The target is the Ig-like V-type domain of mouse Selection and upkeep of intraepithelial T-cells protein 11.

Target sequence: LDIQINTQIPDTEEGVLVECTAESLFPPAEMTWRDSKGNIIPPSSTFDSQDRAGLLCLKSTILLKNRTEGPITCSIYNKTTNQEKRRSII

Starting antibody Fv, numbered sequentially along its heavy (H:) and light (L:) chains: VH: EVQLQQSGAELVRAGSSVKMSCKASGYTFIVYPMNWVKQRPGQGLEWIGYINPYYDETKYNEKFKGKTTLTVDKSSSTAYMQLRSLTSEDSAVYFCARGSLTLVSSYFAYWGQGTTLTVSS VL: DIQMTQTTSSLSASLGDRVTISCRASQDIENRLNWYQQKPDGTVSLLIYYANVLESGVPSRFSGSGSGTDYSLTISNLEQEDIATYFCQQTLSLPYTFGGGTKLEIK

This is the structural model for those sequences.
Amino acid sequence: LDIQINTQIPDTEEGVLVECTAESLFPPAEMTWRDSKGNIIPPSSTFDSQDRAGLLCLKSTILLKNRTEGPITCSIYNKTTNQEKRRSII
Amino acid sequence: EVQLQQSGAELVRAGSSVKMSCKASGYTFIVYPMNWVKQRPGQGLEWIGYINPYYDETKYNEKFKGKTTLTVDKSSSTAYMQLRSLTSEDSAVYFCARGSLTLVSSYFAYWGQGTTLTVSS
Amino acid sequence: DIQMTQTTSSLSASLGDRVTISCRASQDIENRLNWYQQKPDGTVSLLIYYANVLESGVPSRFSGSGSGTDYSLTISNLEQEDIATYFCQQTLSLPYTFGGGTKLEIK
Repeated sequence: LDIQINTQIPDTEEGVLVECTAESLFPPAEMTWRDSKGNIIPPSSTFDSQDRAGLLCLKSTILLKNRTEGPITCSIYNKTTNQEKRRSII
Repeated sequence: EVQLQQSGAELVRAGSSVKMSCKASGYTFIVYPMNWVKQRPGQGLEWIGYINPYYDETKYNEKFKGKTTLTVDKSSSTAYMQLRSLTSEDSAVYFCARGSLTLVSSYFAYWGQGTTLTVSS
Repeated sequence: DIQMTQTTSSLSASLGDRVTISCRASQDIENRLNWYQQKPDGTVSLLIYYANVLESGVPSRFSGSGSGTDYSLTISNLEQEDIATYFCQQTLSLPYTFGGGTKLEIK
């Protein structure tokens, strides 16, 4: 239900890693990052798993090499129901 | 509305190189990885590799390392695949296919029409 | 590399039939299994991803099932336009690999 966003500055790379995590999602669900202008920021890595009840855990990490010009938003979208949930971070 | 338009059929001599293209439209090109797939006549499909234009990252099937080079031209929204040191084993139809944003559990929702390559001796 | 096996290379069926195409992975692929349709003209399209999720615009007579190493594509009420070769694909790990395909023909 809750979207969690964590940031990390990697020692070996320039930039900031930002990870979005969501659990207990009804499949199918997709996780997408967008900048303040609405442009998709593609992930540098992703993770998914499914528990015994069929619920998804999704993670999507982006690498931001340049400072952003506003908030970035992680969205969870279900293609079957057209429902979307969002959380933003500055 | 998403379209992947591939370059035309090629007939080339063994030992030479060829570069084929895949022009994308209807979406923001750099957002999605572009995959390449080989299909020999009467055969199944082999994944060659992908290029992720946003991170300038390529991943190759080990079988195609040294044979192939994947590149993009971001300004023209075009992906390219170069095959070198051609042999008859390279005669095939080659597809480009747009990957998903999930790098694990990817799926190819949009495919080009294919480029037929015939290598003559 | 994960090997994907479609033991049935060709299959004949009648219009209106229910057809099941099997795909087996050499190891547990955790539902990272896609199905593609290649029409006789060579056109390839996605039918199903994540083992059982139907791609937008694909007729509901197509369905996917299975888990672990064993997966199936089912076509109910077979139609003339379903003449095609069907490929499974695993995307659990690189390199992504495809099954050998199952060619479906109408009697």

Every structure and binding effect here is a computed prediction, not an experimental finding.

## Candidate 1

At first look, L:Tyr50→Phe in CDR-L2 seems binding-neutral in the prediction. The tyrosine hydrogen-bonds to target Gln50 and packs against Leu56, while phenylalanine, lacking the hydroxyl, simply rests on Gln50. That bond looks dispensable, and we keep the starting design as our reference.

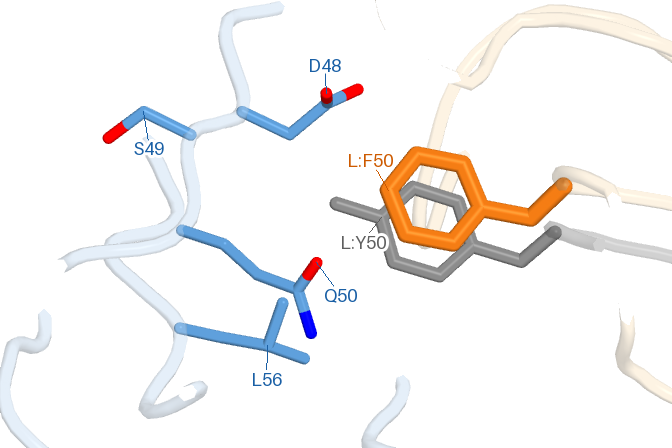
L:Tyr50→Phe beside target Asp48, Ser49, Gln50 and Leu56, with the old side chain gray, the new one orange and the target blue. These views use one predicted model apiece and draw its polar contacts as dashes; the discussion ignores those that don't recur across predictions.

## Candidate 2

Against the reference, the H:Tyr55→Met variant loses on predicted affinity. This CDR-H2 tyrosine hydrogen-bonds to the target backbone at Pro42, Ser44 and Leu63, and lies against those residues and Pro43. Methionine has neither ring nor hydroxyl and makes no lasting contact, which probably explains the loss. We discard it.

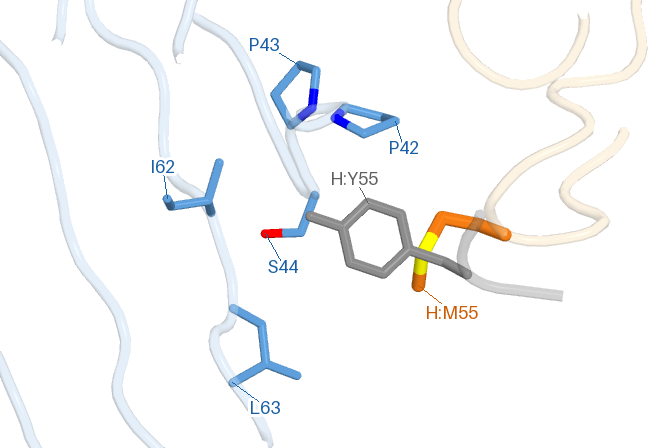
H:Tyr55→Met with target Pro42, Pro43, Ser44, Ile62 and Leu63.

## Candidate 3

Next come H:Tyr54→Ile and H:Leu101→Trp, and predicted binding deteriorates sharply. In the reference, the CDR-H2 tyrosine covers target Ile41 and Pro42, and the CDR-H3 leucine meets Pro43. The variant cannot be placed reliably, so we can't tell whether the lost ring or the added bulk is responsible. Neither stays.

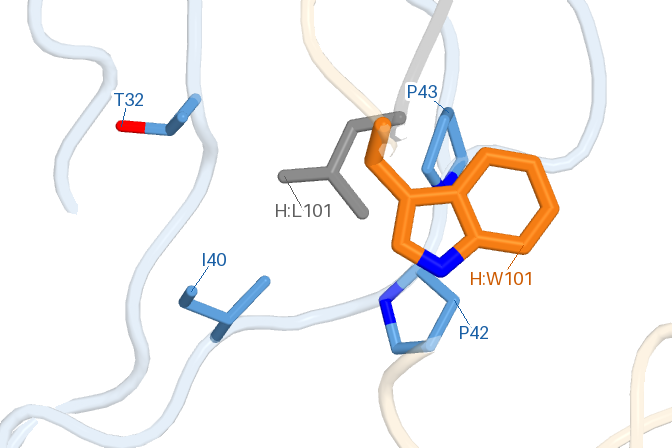
H:Leu101→Trp near target Thr32, Ile40, Pro42 and Pro43.

## Candidate 4

For L:Asn31→Lys in CDR-L1, we expect essentially unaltered affinity. Both side chains only graze target Gln50, so the new charge apparently finds little to engage. The reference stands.

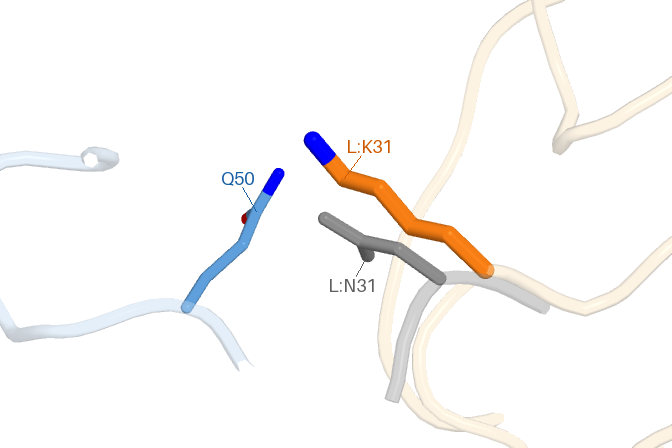
L:Asn31→Lys next to target Gln50.

## Candidate 5

With L:Tyr49→His and L:Tyr50→Glu, the model gives about the same binding. Framework position L:49 just brushes target Lys79 either way. The glutamate gives up the Gln50 bond and Leu56 packing, and brings a negative charge near target Asp48. Even that seems tolerated, though we carry neither mutation forward.

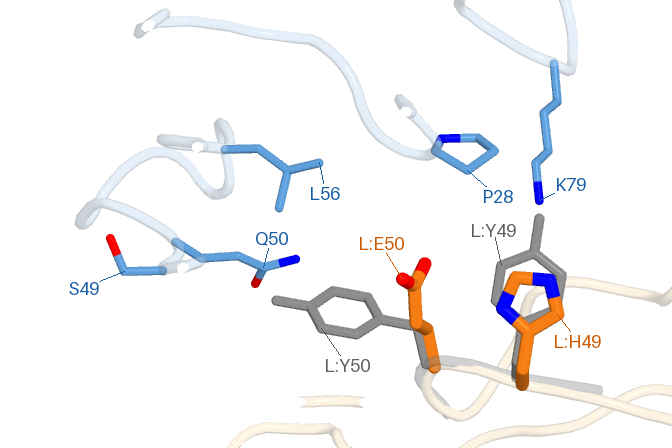
L:Tyr49→His and L:Tyr50→Glu with target Pro28, Ser49, Gln50, Leu56 and Lys79.

## Candidate 6

Introduced alone, H:Tyr54→Phe roughly conserves predicted affinity. The ring loses target Ile41 but stays on Pro42, and aromatic faces pair well with proline. The hydroxyl appears unnecessary, but with no gain, we keep tyrosine.

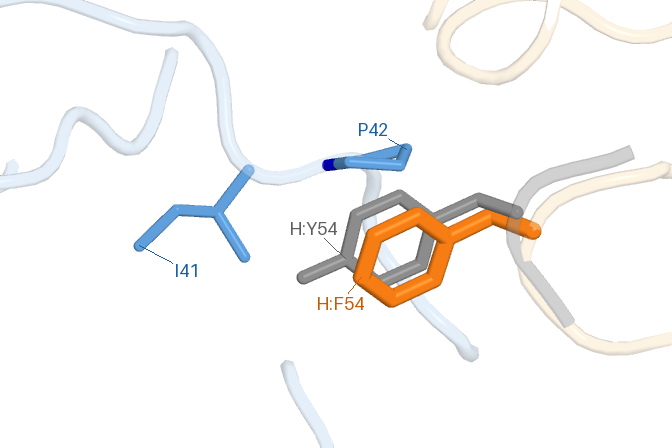
H:Tyr54→Phe beside target Ile41 and Pro42.

## Candidate 7

H:Val31→Met, in CDR-H1, seems to hurt predicted binding badly. Valine sits against target Ile40, and the longer methionine keeps that contact while reaching Pro42 too. These contacts don't explain the drop. We stay with valine.

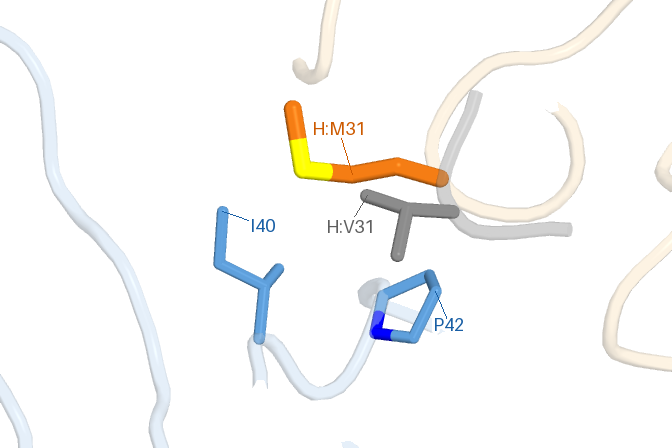
H:Val31→Met with target Ile40 and Pro42.

## Candidate 8

The variant with H:Tyr54→Asn and H:Leu103→Ser loses heavily to the reference on modelled affinity. The tyrosine normally rests on target Ile41 and Pro42, while the CDR-H3 leucine bonds through its backbone to Thr46. With small polar residues at both sites, no trustworthy pose emerges. Lost hydrophobic surface may be the cause, but we can't separate the mutations, and we drop both.

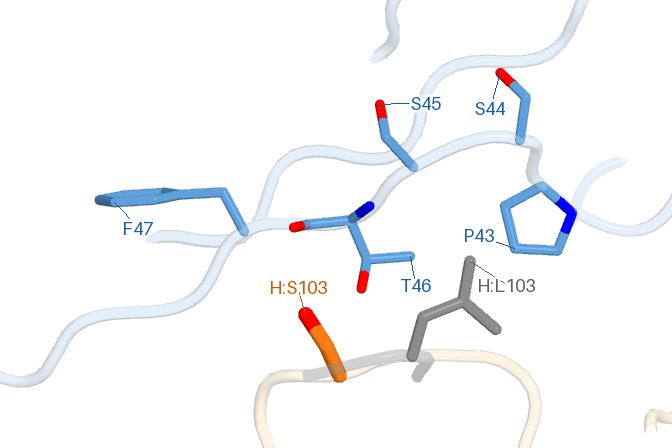
H:Leu103→Ser laid onto the reference pose, with target Pro43, Ser44, Ser45, Thr46 and Phe47.

## Candidate 9

Now take H:Leu103→Ile: relative to the reference, predicted binding improves. The pose shifts, and in place of leucine's backbone bond to target Thr46, isoleucine nestles against Met31, Thr46 and Leu58. H:Thr102 meets target Glu30, while H:Val104 and H:Ser105 lose their bonds to Thr46 and Asp48, and H:Leu101 leaves Pro43.

The branched side chain plausibly fits this largely nonpolar strand surface well enough to repay those losses. This becomes our reference.

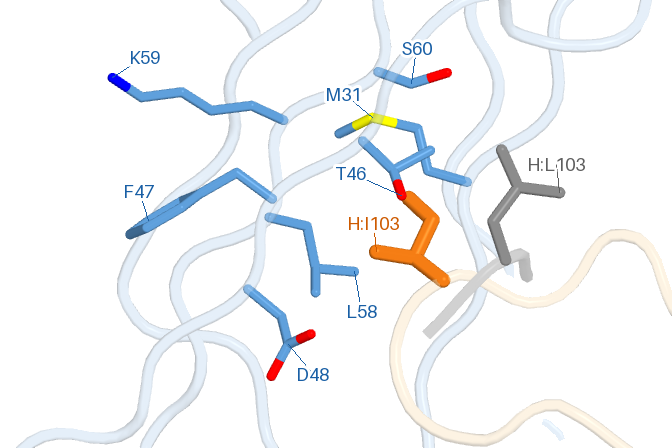
H:Leu103→Ile, with the old binder laid onto the new pose, among target Met31, Thr46, Phe47, Asp48, Leu58, Lys59 and Ser60.

## Candidate 10

For H:Val104→Asn with L:Tyr49→Trp, expected affinity is compromised. The CDR-H3 valine lightly touches target Ala29, Asp48, Leu56 and Leu58, whereas asparagine settles on Asp48 and bonds to its backbone. Tryptophan trades the tyrosine's hydrogen bond to target Lys79, present in this pose, for packing on Pro28 and Lys79.

Other bonds form, but H:Leu101, H:Thr102 and H:Ile103 come off target Ile40, Glu30 and Met31, respectively. That loosening may be the cost, whichever mutation causes it. We keep neither.

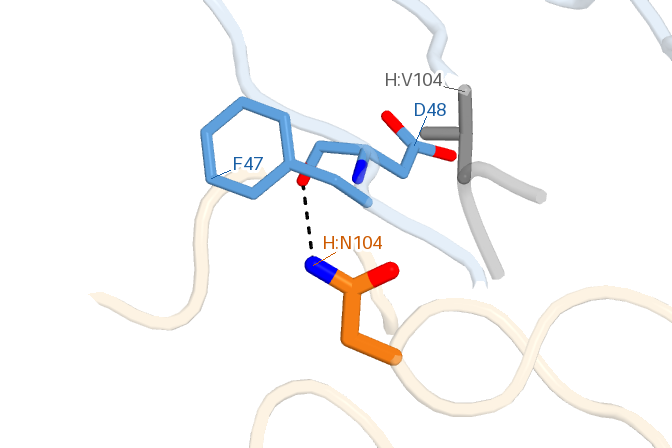
H:Val104→Asn near target Phe47 and Asp48, with the old binder laid onto the new pose.

## Candidate 11

For L:Val53→Leu in CDR-L2, the model gives improved binding. Valine skims target Lys79, and leucine adds only a faint touch on Pro28. Elsewhere, H:Ile103 slips off target Leu58, while H:Ser105 gains backbone and side-chain hydrogen bonds to target Glu30. The benefit may therefore be indirect. We adopt this as the reference.

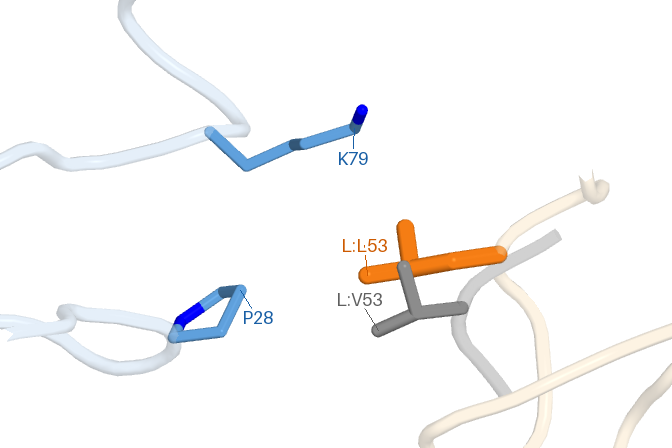
L:Val53→Leu with target Pro28 and Lys79.

## Candidate 12

Introduced together, H:Tyr55→His and H:Leu101→Trp severely compromise predicted affinity. In the reference, the tyrosine still bonds to the target backbone at Pro42, Ser44 and Leu63, and the leucine lies on Ile40. The variant has no dependable pose. Histidine may fall short of those partners, or tryptophan may crowd the site. We reject the pair.

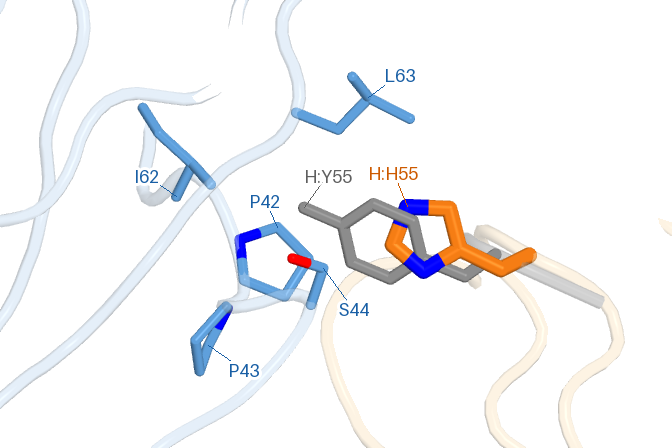
H:Tyr55→His laid onto the reference pose, with target Pro42, Pro43, Ser44, Ile62 and Leu63.

## Candidate 13

L:Glu30→Gly, in CDR-L1, looks neutral for computed binding. Either residue hardly reaches target Gln50, and although L:Leu53 settles onto Pro28, no clear benefit follows. This side chain seems to matter little, and the reference keeps it.

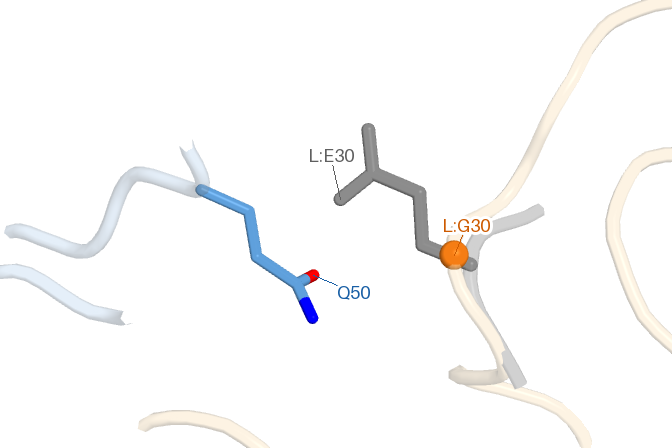
L:Glu30→Gly beside target Gln50.

## Candidate 14

The variant with H:Thr102→Lys and H:Tyr107→Arg, both in CDR-H3, wins on predicted affinity. Lysine packs against target Glu30 as threonine did, while arginine, like the tyrosine before it, has no stable target contact. H:Ile103 regains target Leu58, H:Val104 gains Pro28, and H:Leu101 moves to Pro42 as it and H:Val31 leave Ile40.

Positive charge may suit the acidic Glu30 and Asp48, but neither new residue shows a salt bridge, and we can't credit either alone. Both enter the reference.

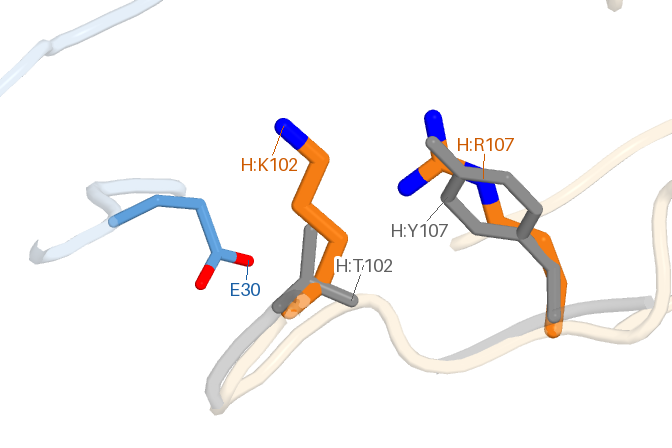
H:Thr102→Lys and H:Tyr107→Arg with target Glu30.

## Candidate 15

With H:Tyr55→Phe and H:Val104→Leu, predicted binding falls far below the reference. Phenylalanine lacks the hydroxyl that tyrosine offers to the target backbone. Leucine enlarges a valine that already fits against target Pro28, Asp48 and Leu56 and bonds through its backbone to Glu30. No credible pose results, and either mutation could be responsible. Both are dropped.

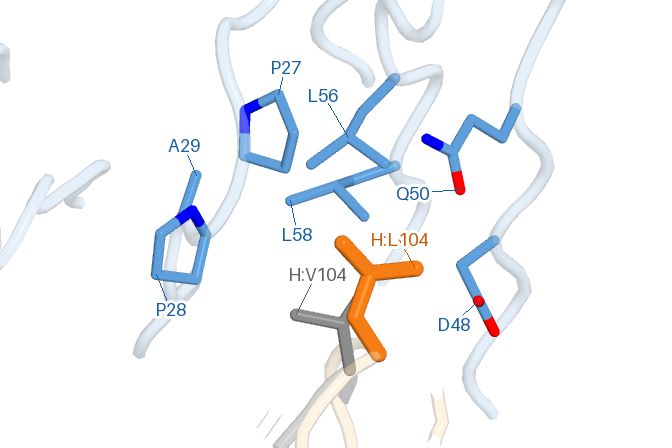
H:Val104→Leu with target Pro27, Pro28, Ala29, Asp48, Gln50, Leu56 and Leu58.

## The design and its target

The best design overall is candidate 14, carrying H:Thr102→Lys, H:Leu103→Ile, H:Tyr107→Arg and L:Val53→Leu. It has a confidently modelled interface and is predicted to bind far better than the start.

Final sequence: VH: EVQLQQSGAELVRAGSSVKMSCKASGYTFIVYPMNWVKQRPGQGLEWIGYINPYYDETKYNEKFKGKTTLTVDKSSSTAYMQLRSLTSEDSAVYFCARGSLKIVSSRFAYWGQGTTLTVSS VL: DIQMTQTTSSLSASLGDRVTISCRASQDIENRLNWYQQKPDGTVSLLIYYANLLESGVPSRFSGSGSGTDYSLTISNLEQEDIATYFCQQTLSLPYTFGGGTKLEIK

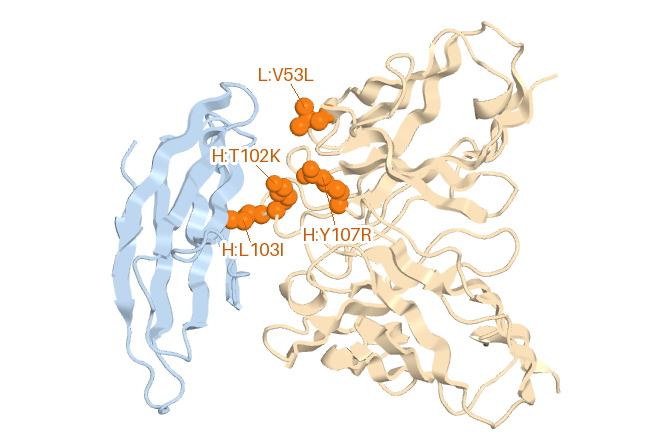
The whole final complex, with the target pale blue, the binder pale orange and side chains that differ from the start as orange spheres.

So what does this target want? Around its Pro42 loop, the predictions favor tyrosine at H:55, with a ring to pack and a hydroxyl to reach the backbone. Beside it, they favor an aromatic at H:54 and leucine at H:101, both on Pro42.

In CDR-H3, they favor branched hydrophobic residues: isoleucine at H:103 against target Met31, Thr46 and Leu58, and valine at H:104 against Pro28 and Leu56. Target Glu30 takes hydrogen bonds from the backbone of H:103 through H:105 and from the H:Ser105 hydroxyl. The basic pair H:Lys102 and H:Arg107 is favored as a unit.

On the light chain, leucine is preferred at L:53, by target Lys79. L:Arg32 keeps a salt bridge to target Asp48, though we never test its importance. Positions L:30, L:31 and L:50 appear forgiving.

The predictions argue against replacing H:Tyr55 or putting methionine at H:31. More tentatively, since these appear only in pairs, they disfavor tryptophan at H:101 or L:49, losing the ring at H:54, serine at H:103, and asparagine or leucine at H:104.